Designing an antibody against a glutaredoxin-like protein

The target was a small glutaredoxin-like protein, and the binder was an antibody Fv, a pair of heavy and light variable domains.

Target sequence: MSNHVTLYTTTWCPFCQRLTKALDRTNTPYTNIDVEQDLDAAAWVESVNDGNRVVPTVKYSDGTHATNPPASEVRRKLEELSS

Starting design: VH: DVQLQESGPSLVKPSQTLSLTCSVTGDSVSDDDWSWIRKFPGNRLEYMGYVSSKGNAYYNPSLKSRISITRDTSKNQYYLDLNSVTTEDTATYYCANTPLEYWGQGTLVTVSA VL: DIVLTQSPATLSVTPGNSVSLSCRASQSVLNYLHWYQQKSHESPRLLIKFAFLKESGIPSRFSGSGSGTDFTLSINSVETEDFGMYFCQQGKFPQPTFGGGTKLEIK

Predicted complex (target, then binder):
Amino acid sequence: MSNHVTLYTTTWCPFCQRLTKALDRTNTPYTNIDVEQDLDAAAWVESVNDGNRVVPTVKYSDGTHATNPPASEVRRKLEELSS
Amino acid sequence: DVQLQESGPSLVKPSQTLSLTCSVTGDSVSDDDWSWIRKFPGNRLEYMGYVSSKGNAYYNPSLKSRISITRDTSKNQYYLDLNSVTTEDTATYYCANTPLEYWGQGTLVTVSA
Amino acid sequence: DIVLTQSPATLSVTPGNSVSLSCRASQSVLNYLHWYQQKSHESPRLLIKFAFLKESGIPSRFSGSGSGTDFTLSINSVETEDFGMYFCQQGKFPQPTFGGGTKLEIK
């Protein structure tokens, strides 16, 4: 399965849970990476957030990213990438 | 725009159960996790717990024997029940979404004989 | 439980001056530290999340810094609408806890 959307999250963060619940509610496909279990993922998140591990951070298949985006932005970007 | 509004009694007698309602508009109670927080005289804030989008609850261990947080998705409301209150439970009670981004206006509950 | 200690308890400032508010955690919370403003007769308002990230609509004069155990909320050129209480909140261990607050008042 080709995913355009990768979420960098922790399992306990309520901001992450809000985003994943909103995307799940609309059946929006994504890959989820737990940054506490993946040091390379954590390093990437820090590299795009001025050295800070800000979750959720979203990476798209076109190489762009978004820090703490609303679910509507993620869905809009996915539609763009899927066409 | 998510809006939350607390309602319930402003005065409760010691040993009774404090029961509050949070009415949610702009979102469905079934679609998120919903919290209760209280602020004591002297500005100390205490996180009390939440009810999940699946109906499961988490409670602050200091309250676990006395607290119940429930919801009614058909009314789009969730509830706080705090049993066996004392004057030390006098506080302003807030409902909020679980990231604590959207808060109700708060309701002062006084526990007094 | 993680104790958050805010200092000073009260900070008197003349509008136009800059201030820094401190929050210290009893153990590391990494960058999972959030800041709230509460004005009289209002509910708390989220200002800063993850120590650094401003919430939408928060003026540029607000900024956050720190990680681990020592955190700072800075307000450049305080305006009259900024007076009120400021709370820090850790969002990781073992459940959310709040600092005791700093009251920002007119000098």
């Amino acid at each position: 399965m080709s995913n355009h959307v990768t979420l960098y999250t922790t399992t306990w963060c309520p901001f992450c849970q809000r985003l994943t619940k909103a995307l799940d509610r609309t059946n929006t496909p994504y890959t989820n990476i737990d940054v506490e279990q993946d040091l390379d993922a954590a390093a990437w998140v820090e590299s795009v957030n001025d050295g800070n591990r800000v979750v959720p951070t979203v990476k798209y298949s076109d190489g762009t990213h978004a820090t703490n985006p609303p679910a509507s932005e993620v869905r809009r970007k996915l539609e763009e990438l899927s066409s | 725009d998510v809006q939350l509004q607390e309602s319930g009694p402003s005065l409760v007698k010691p040993s009774q159960t404090l029961s509050l309602t949070c009415s949610v508009t702009g979102d469905s109670v079934s679609d998120d996790d919903w919290s209760w927080i209280r602020k004591f005289p002297g500005n100390r804030l205490e996180y009390m717990g939440y009810v999940s989008s699946k109906g499961n609850a988490y409670y602050n261990p200091s309250l676990k024997s006395r607290i119940s947080i429930t919801r009614d998705t058909s009314k789009n409301q969730y509830y706080l029940d705090l049993n066996s209150v004392t004057t030390e439970d006098t506080a302003t009670y807030y409902c909020a979404n679980t990231p604590l981004e959207y808060w109700g206006q708060g309701t002062l509950v006084t526990v007094s004989a | 439980d993680i104790v958050l200690t805010q200092s000073p308890a009260t900070l008197s400032v003349t509008p136009g001056n800059s201030v820094s508010l401190s929050c210290r955690a009893s153990q590391s919370v990494l960058n999972y530290l959030h800041w709230y403003q509460q004005k009289s007769h209002e509910s708390p308002r989220l200002l800063i999340k993850f120590a650094f990230l401003k919430e939408s609509g928060i003026p540029s004069r607000f900024s956050g810094s720190g990680s681990g155990t020592d955190f700072t909320l800075s307000i450049n050129s305080v305006e009259t609408e900024d007076f009120g209480m400021y709370f820090c909140q850790q969002g990781k261990f073992p459940q959310p806890t709040f600092g005791g607050g700093t009251k920002l008042e007119i000098k």

The site on the target included a largely hydrophobic stretch from W12 to F15 and a positively charged helix face bearing R18, K21 and R25. Nearby lay a loop from N52 to V55, along with T67 and N68.

Here, antibody residues carry H: or L: for the heavy or light chain, and target residues have no prefix. Numbering is sequential along each chain and follows no antibody scheme. All structures and effects were computed, and none was measured in an experiment. In each round a script made a substitution in the parent, the best design so far. The first parent had no reliably modelled position on the target.

Round 1 was L:N31→S, in CDR-L1, and the call was far better predicted binding. The antibody now took up a defined position, with the serine lying against N52 and hydrogen bonding to both that residue and the backbone of R53. A short hydroxyl side chain may fit this loop better than the longer amide, although there were no dependable earlier contacts for comparison. This variant became the parent.

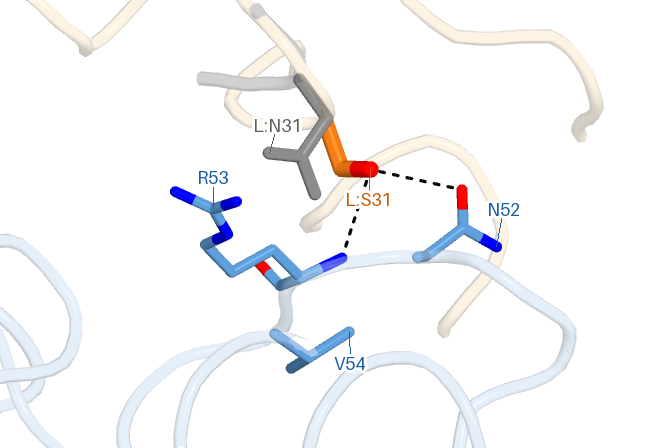
L:N31→S beside N52, R53 and V54, with the old side chain in gray, the new one in orange and target residues in blue. Here and below, any dashes link polar atoms that lie close in one sampled model; only those that persist from model to model count as bonds in the text.

With L:F50→Y in CDR-L2, in round 2, predicted binding suffered badly. The phenylalanine had nestled against F15, V54 and V55, whereas the tyrosine variant could not be placed with confidence. Tyrosine adds only a hydroxyl, so this greasy patch probably lacked either room or a hydrogen bond partner for it. The parent was kept.

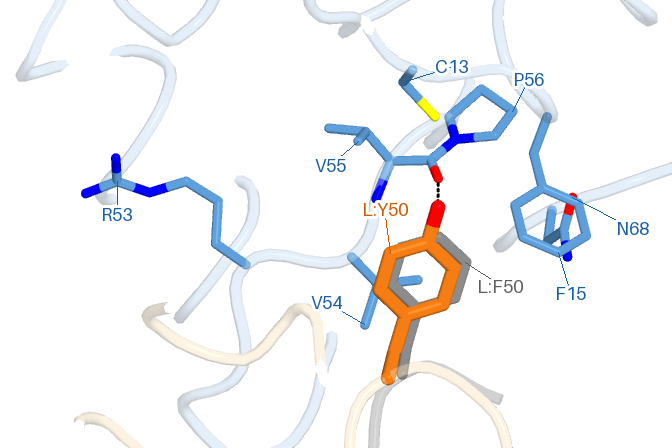
L:F50→Y among target residues including C13, F15, V54 and V55.

Round 3's variant, H:N97→Y in CDR-H3, showed a loss in predicted affinity and was dropped. The asparagine had only grazed R18, while the tyrosine packed against it. H:P99 also gained contact with R18, and H:D32 formed a salt bridge with R25. These added contacts did not explain the loss.

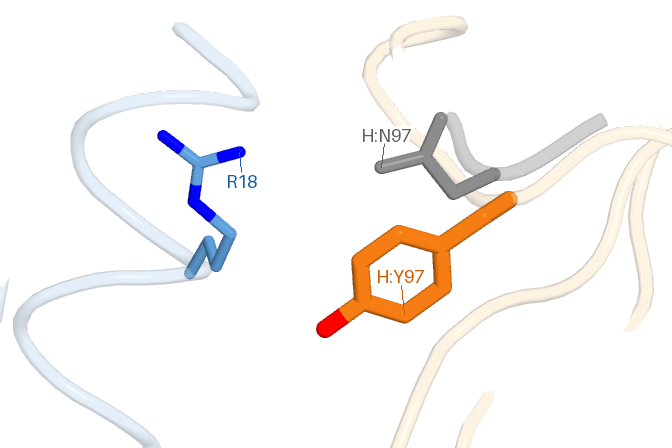
H:N97→Y beside the target's R18.

Round 4 brought H:D32→L in CDR-H1, and the computed call was no real difference. The aspartate had brushed R18, and the leucine leaned on K21 instead. Elsewhere, H:D27 gained a salt bridge with R25 and H:P99 met R18, but a backbone hydrogen bond between H:D31 and R25 disappeared, as did the packing of H:T98 on P14 and L:K92 on W12. Gains and losses may have cancelled, and the parent stayed.

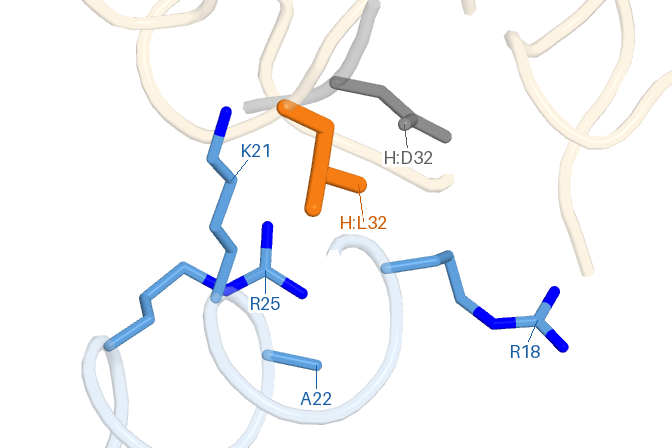
H:D32→L with the target's R18, K21, A22 and R25.

As for L:K92→R in CDR-L3, in round 5, modelled binding was essentially unaffected. The lysine had rested against W12. Arginine preserved the positive charge but hardly reached that ring, and H:T98 lost its contact with P14. Neither contact appeared decisive, and the lysine was retained.

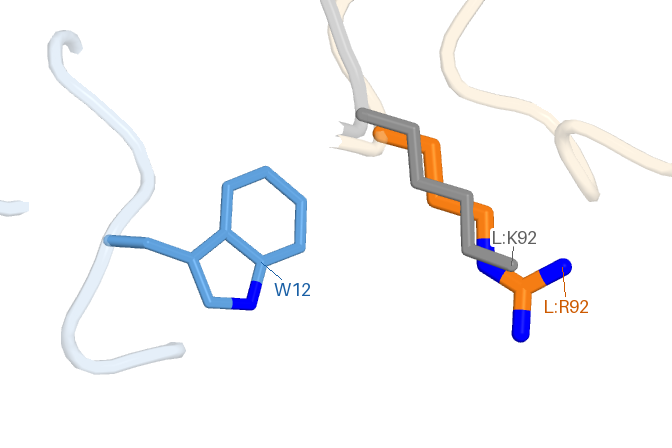
L:K92→R beside the target's W12.

In round 6, variant L:L53→Y in CDR-L2 showed a large loss in predicted affinity. The leucine had sat against N68, and with tyrosine the antibody no longer had a dependable placement. A long, rigid ring was plausibly too much for that space. The substitution was discarded.

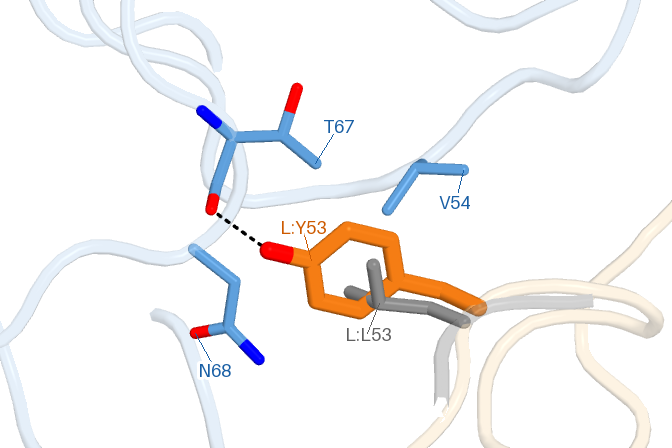
L:L53→Y near the target's V54, T67 and N68.

For round 7, L:G91→F in CDR-L3, the predicted call was far worse. The glycine had made only glancing contact with W12, and phenylalanine left the complex without a well-defined arrangement. Glycine can matter by leaving room or by allowing an unusual backbone shape, and a bulky ring could have spoiled either. The glycine stayed.

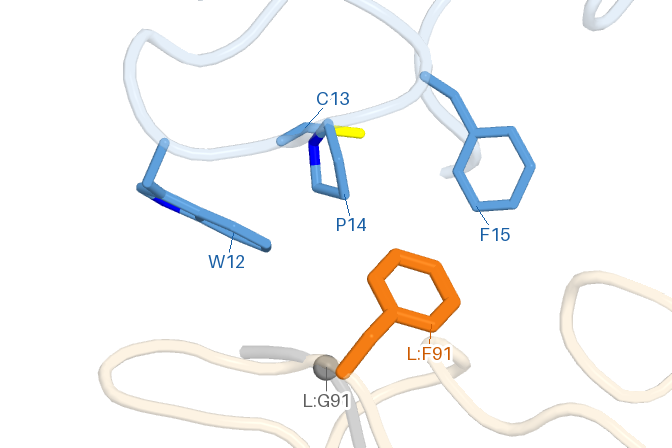
L:G91→F with the target's W12, C13, P14 and F15.

With H:P99→S in CDR-H3, in round 8, predicted binding improved. Serine lay against P14 and F15, just as proline had. The design lost the backbone hydrogen bond between H:D31 and R25, a salt bridge from H:E101 to R18, and the contact of L:K92 with W12, so the contacts did not account for the gain. Removing proline's backbone constraint may have let the loop settle more comfortably. The serine joined L:S31 in the parent.

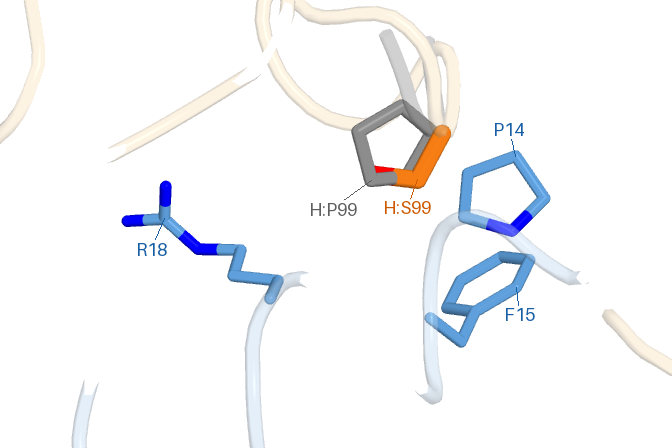
H:P99→S beside the target's P14, F15 and R18.

Round 9's variant, H:S53→D in CDR-H2, showed no appreciable change in computed affinity. Both side chains packed against K21, and the serine's hydrogen bond to it became a salt bridge. Charged groups pay a price for shedding water, which may be why the new pairing offered no advantage. It was not carried forward.

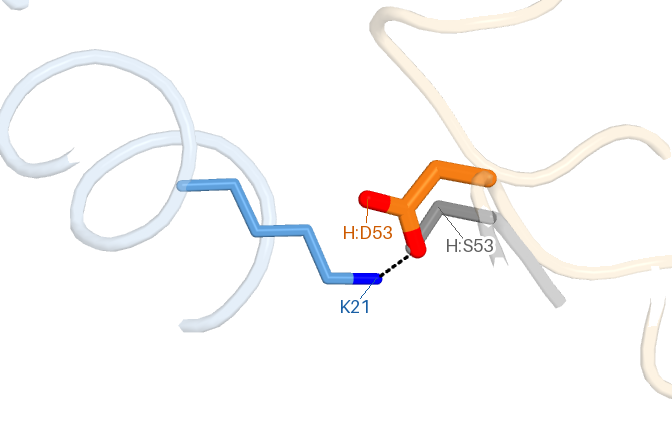
H:S53→D beside the target's K21.

Round 10 was L:F93→V in CDR-L3, and the call was about the same predicted binding. The phenylalanine had touched W12, while the smaller valine made no lasting contact with the target. Meanwhile, L:Y32 came up against R53. Either the ring contributed little or the new contact made up for it. The parent was unchanged.

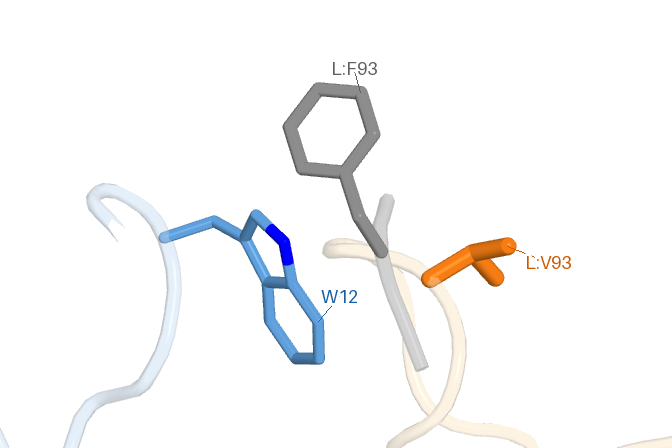
L:F93→V near the target's W12.

When round 11 introduced H:D31→W in CDR-H1, modelled binding improved. The aspartate had both packed against R25 and formed a salt bridge with it, and tryptophan kept only the packing. A broad indole ring can lie along an arginine's flat, charged end and its hydrocarbon stem, which may have been worth more here than the charge pair. The tryptophan was carried forward.

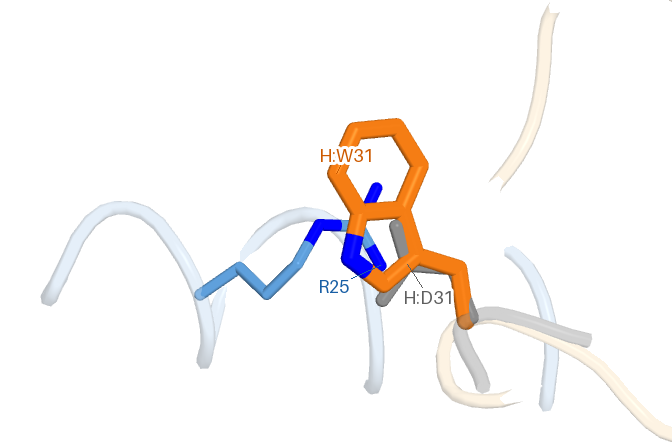
H:D31→W beside the target's R25.

Variant H:S53→D, tried on this new parent in round 12, again gave no real change in predicted affinity. As before, a salt bridge to K21 replaced the hydrogen bond while the packing persisted. The lysine seemed about equally well served by either small polar partner, and the serine remained.

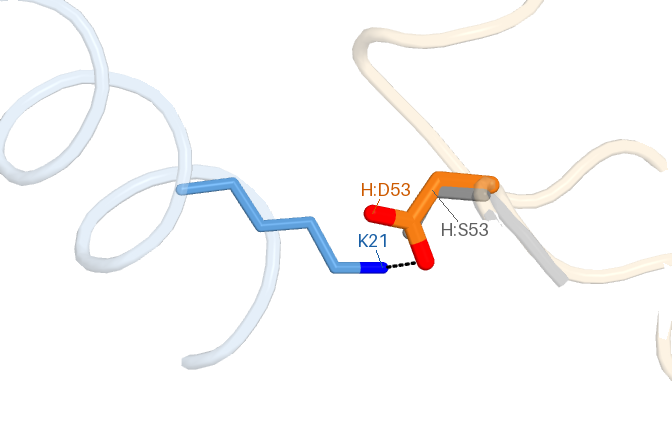
H:S53→D with the target's K21.

In round 13 came L:F52→A in CDR-L2, and the computed call was better. The phenylalanine had pressed against N49, N52 and V54, whereas alanine only skimmed N52. Since less contact gave a better result, the ring may have been crowding this partly polar loop. The alanine variant became the parent.

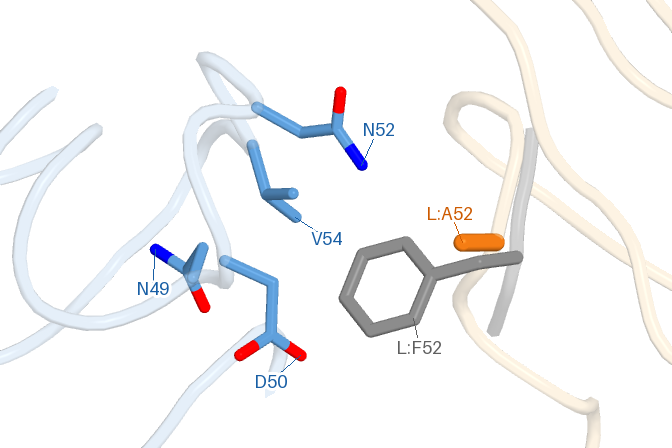
L:F52→A near the target's N49, D50, N52 and V54.

With L:L53→D in CDR-L2, in round 14, predicted binding suffered heavily. The leucine had been packed against T67 and N68, but aspartate scarcely reached V54 and T67. The framework residue L:K49 also lost its hydrogen bond to N68, although L:L46 gained contact with F15. Together with the tyrosine result, this suggested a need for a nonpolar side chain of moderate size. The leucine was kept.

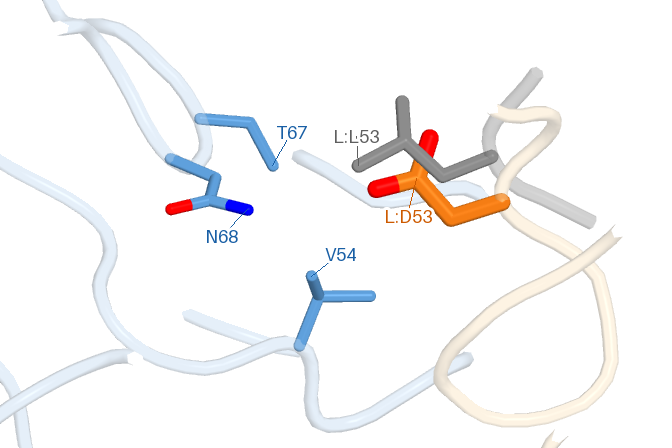
L:L53→D near the target's V54, T67 and N68.

Round 15's variant, L:P94→G in CDR-L3, left predicted affinity about where it was. Neither residue made sustained contact with the target, though H:T98 slipped away from P14. Extra flexibility at this position apparently offered nothing, and the parent stood.

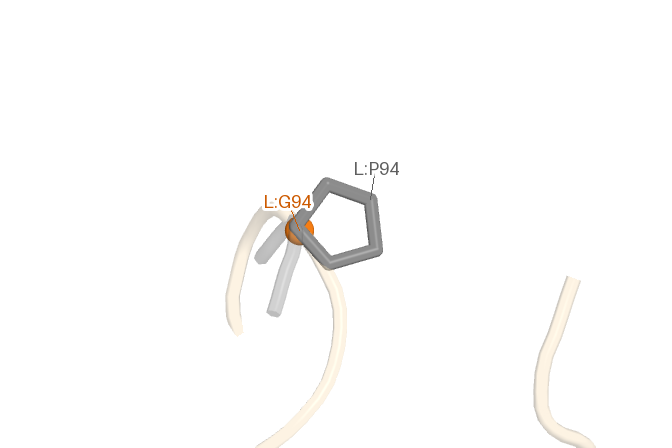
L:P94→G, with no target residue close enough to be drawn.

For round 16, H:T98→M in CDR-H3, the predicted call was little difference. Methionine rested on P14 as threonine had, while packing was lost between H:D32 and R18 and between H:S53 and K21. The longer side chain seemed tolerated but found no new partner, and it was not adopted.

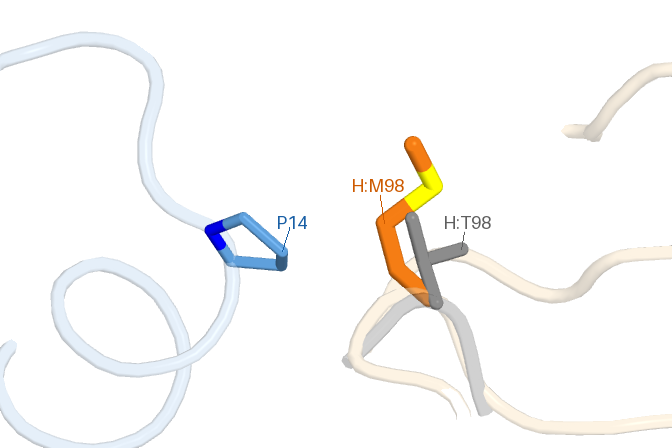
H:T98→M beside the target's P14.

The best design overall was the one from round 13, carrying L:N31→S + H:P99→S + H:D31→W + L:F52→A. It was predicted to bind far better than the start, with a confidently modelled interface.

Final design: VH: DVQLQESGPSLVKPSQTLSLTCSVTGDSVSWDDWSWIRKFPGNRLEYMGYVSSKGNAYYNPSLKSRISITRDTSKNQYYLDLNSVTTEDTATYYCANTSLEYWGQGTLVTVSA VL: DIVLTQSPATLSVTPGNSVSLSCRASQSVLSYLHWYQQKSHESPRLLIKFAALKESGIPSRFSGSGSGTDFTLSINSVETEDFGMYFCQQGKFPQPTFGGGTKLEIK

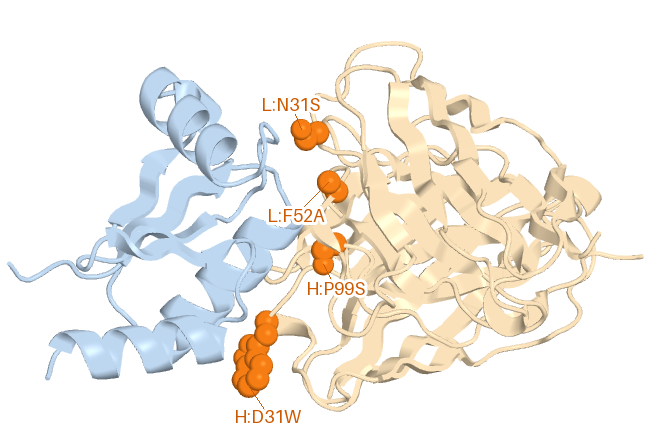
The whole final complex, with the target in pale blue, the binder in pale orange and the side chains that differ from the start as orange spheres.

On the light chain, the predictions favored a close fit with little spare bulk. They called for a small hydrogen bonding residue, L:S31, against N52 and the backbone of R53, and a nonpolar ring, L:F50, against C13, F15, V54 and V55. They also preferred a medium aliphatic side chain, L:L53, on T67 and N68, with the small L:A52 beside it. In the final model, L:Y32 covered W12, and L:K49 lay against F15 while hydrogen bonding to N68, though neither was varied.

On the heavy chain, the predictions favored H:S99 over proline, with H:T98, H:S99 and H:E101 together covering P14 and F15. The basic helix was met mostly by acidic and polar groups: H:D27 and H:D32 paired with R18, and H:D33 and H:S53 engaged K21. Charge matching was not the whole answer, since aspartate added nothing over H:S53, and the aromatic H:W31 was preferred to an acid against R25.

The changes to avoid, by these predictions, were a hydroxyl on L:F50, a large ring or a negative charge in place of L:L53, and bulky aromatics in place of L:G91 or H:N97. More contacts did not reliably mean better predicted binding, and beside the target's N52 loop it was the smaller side chains that were favored.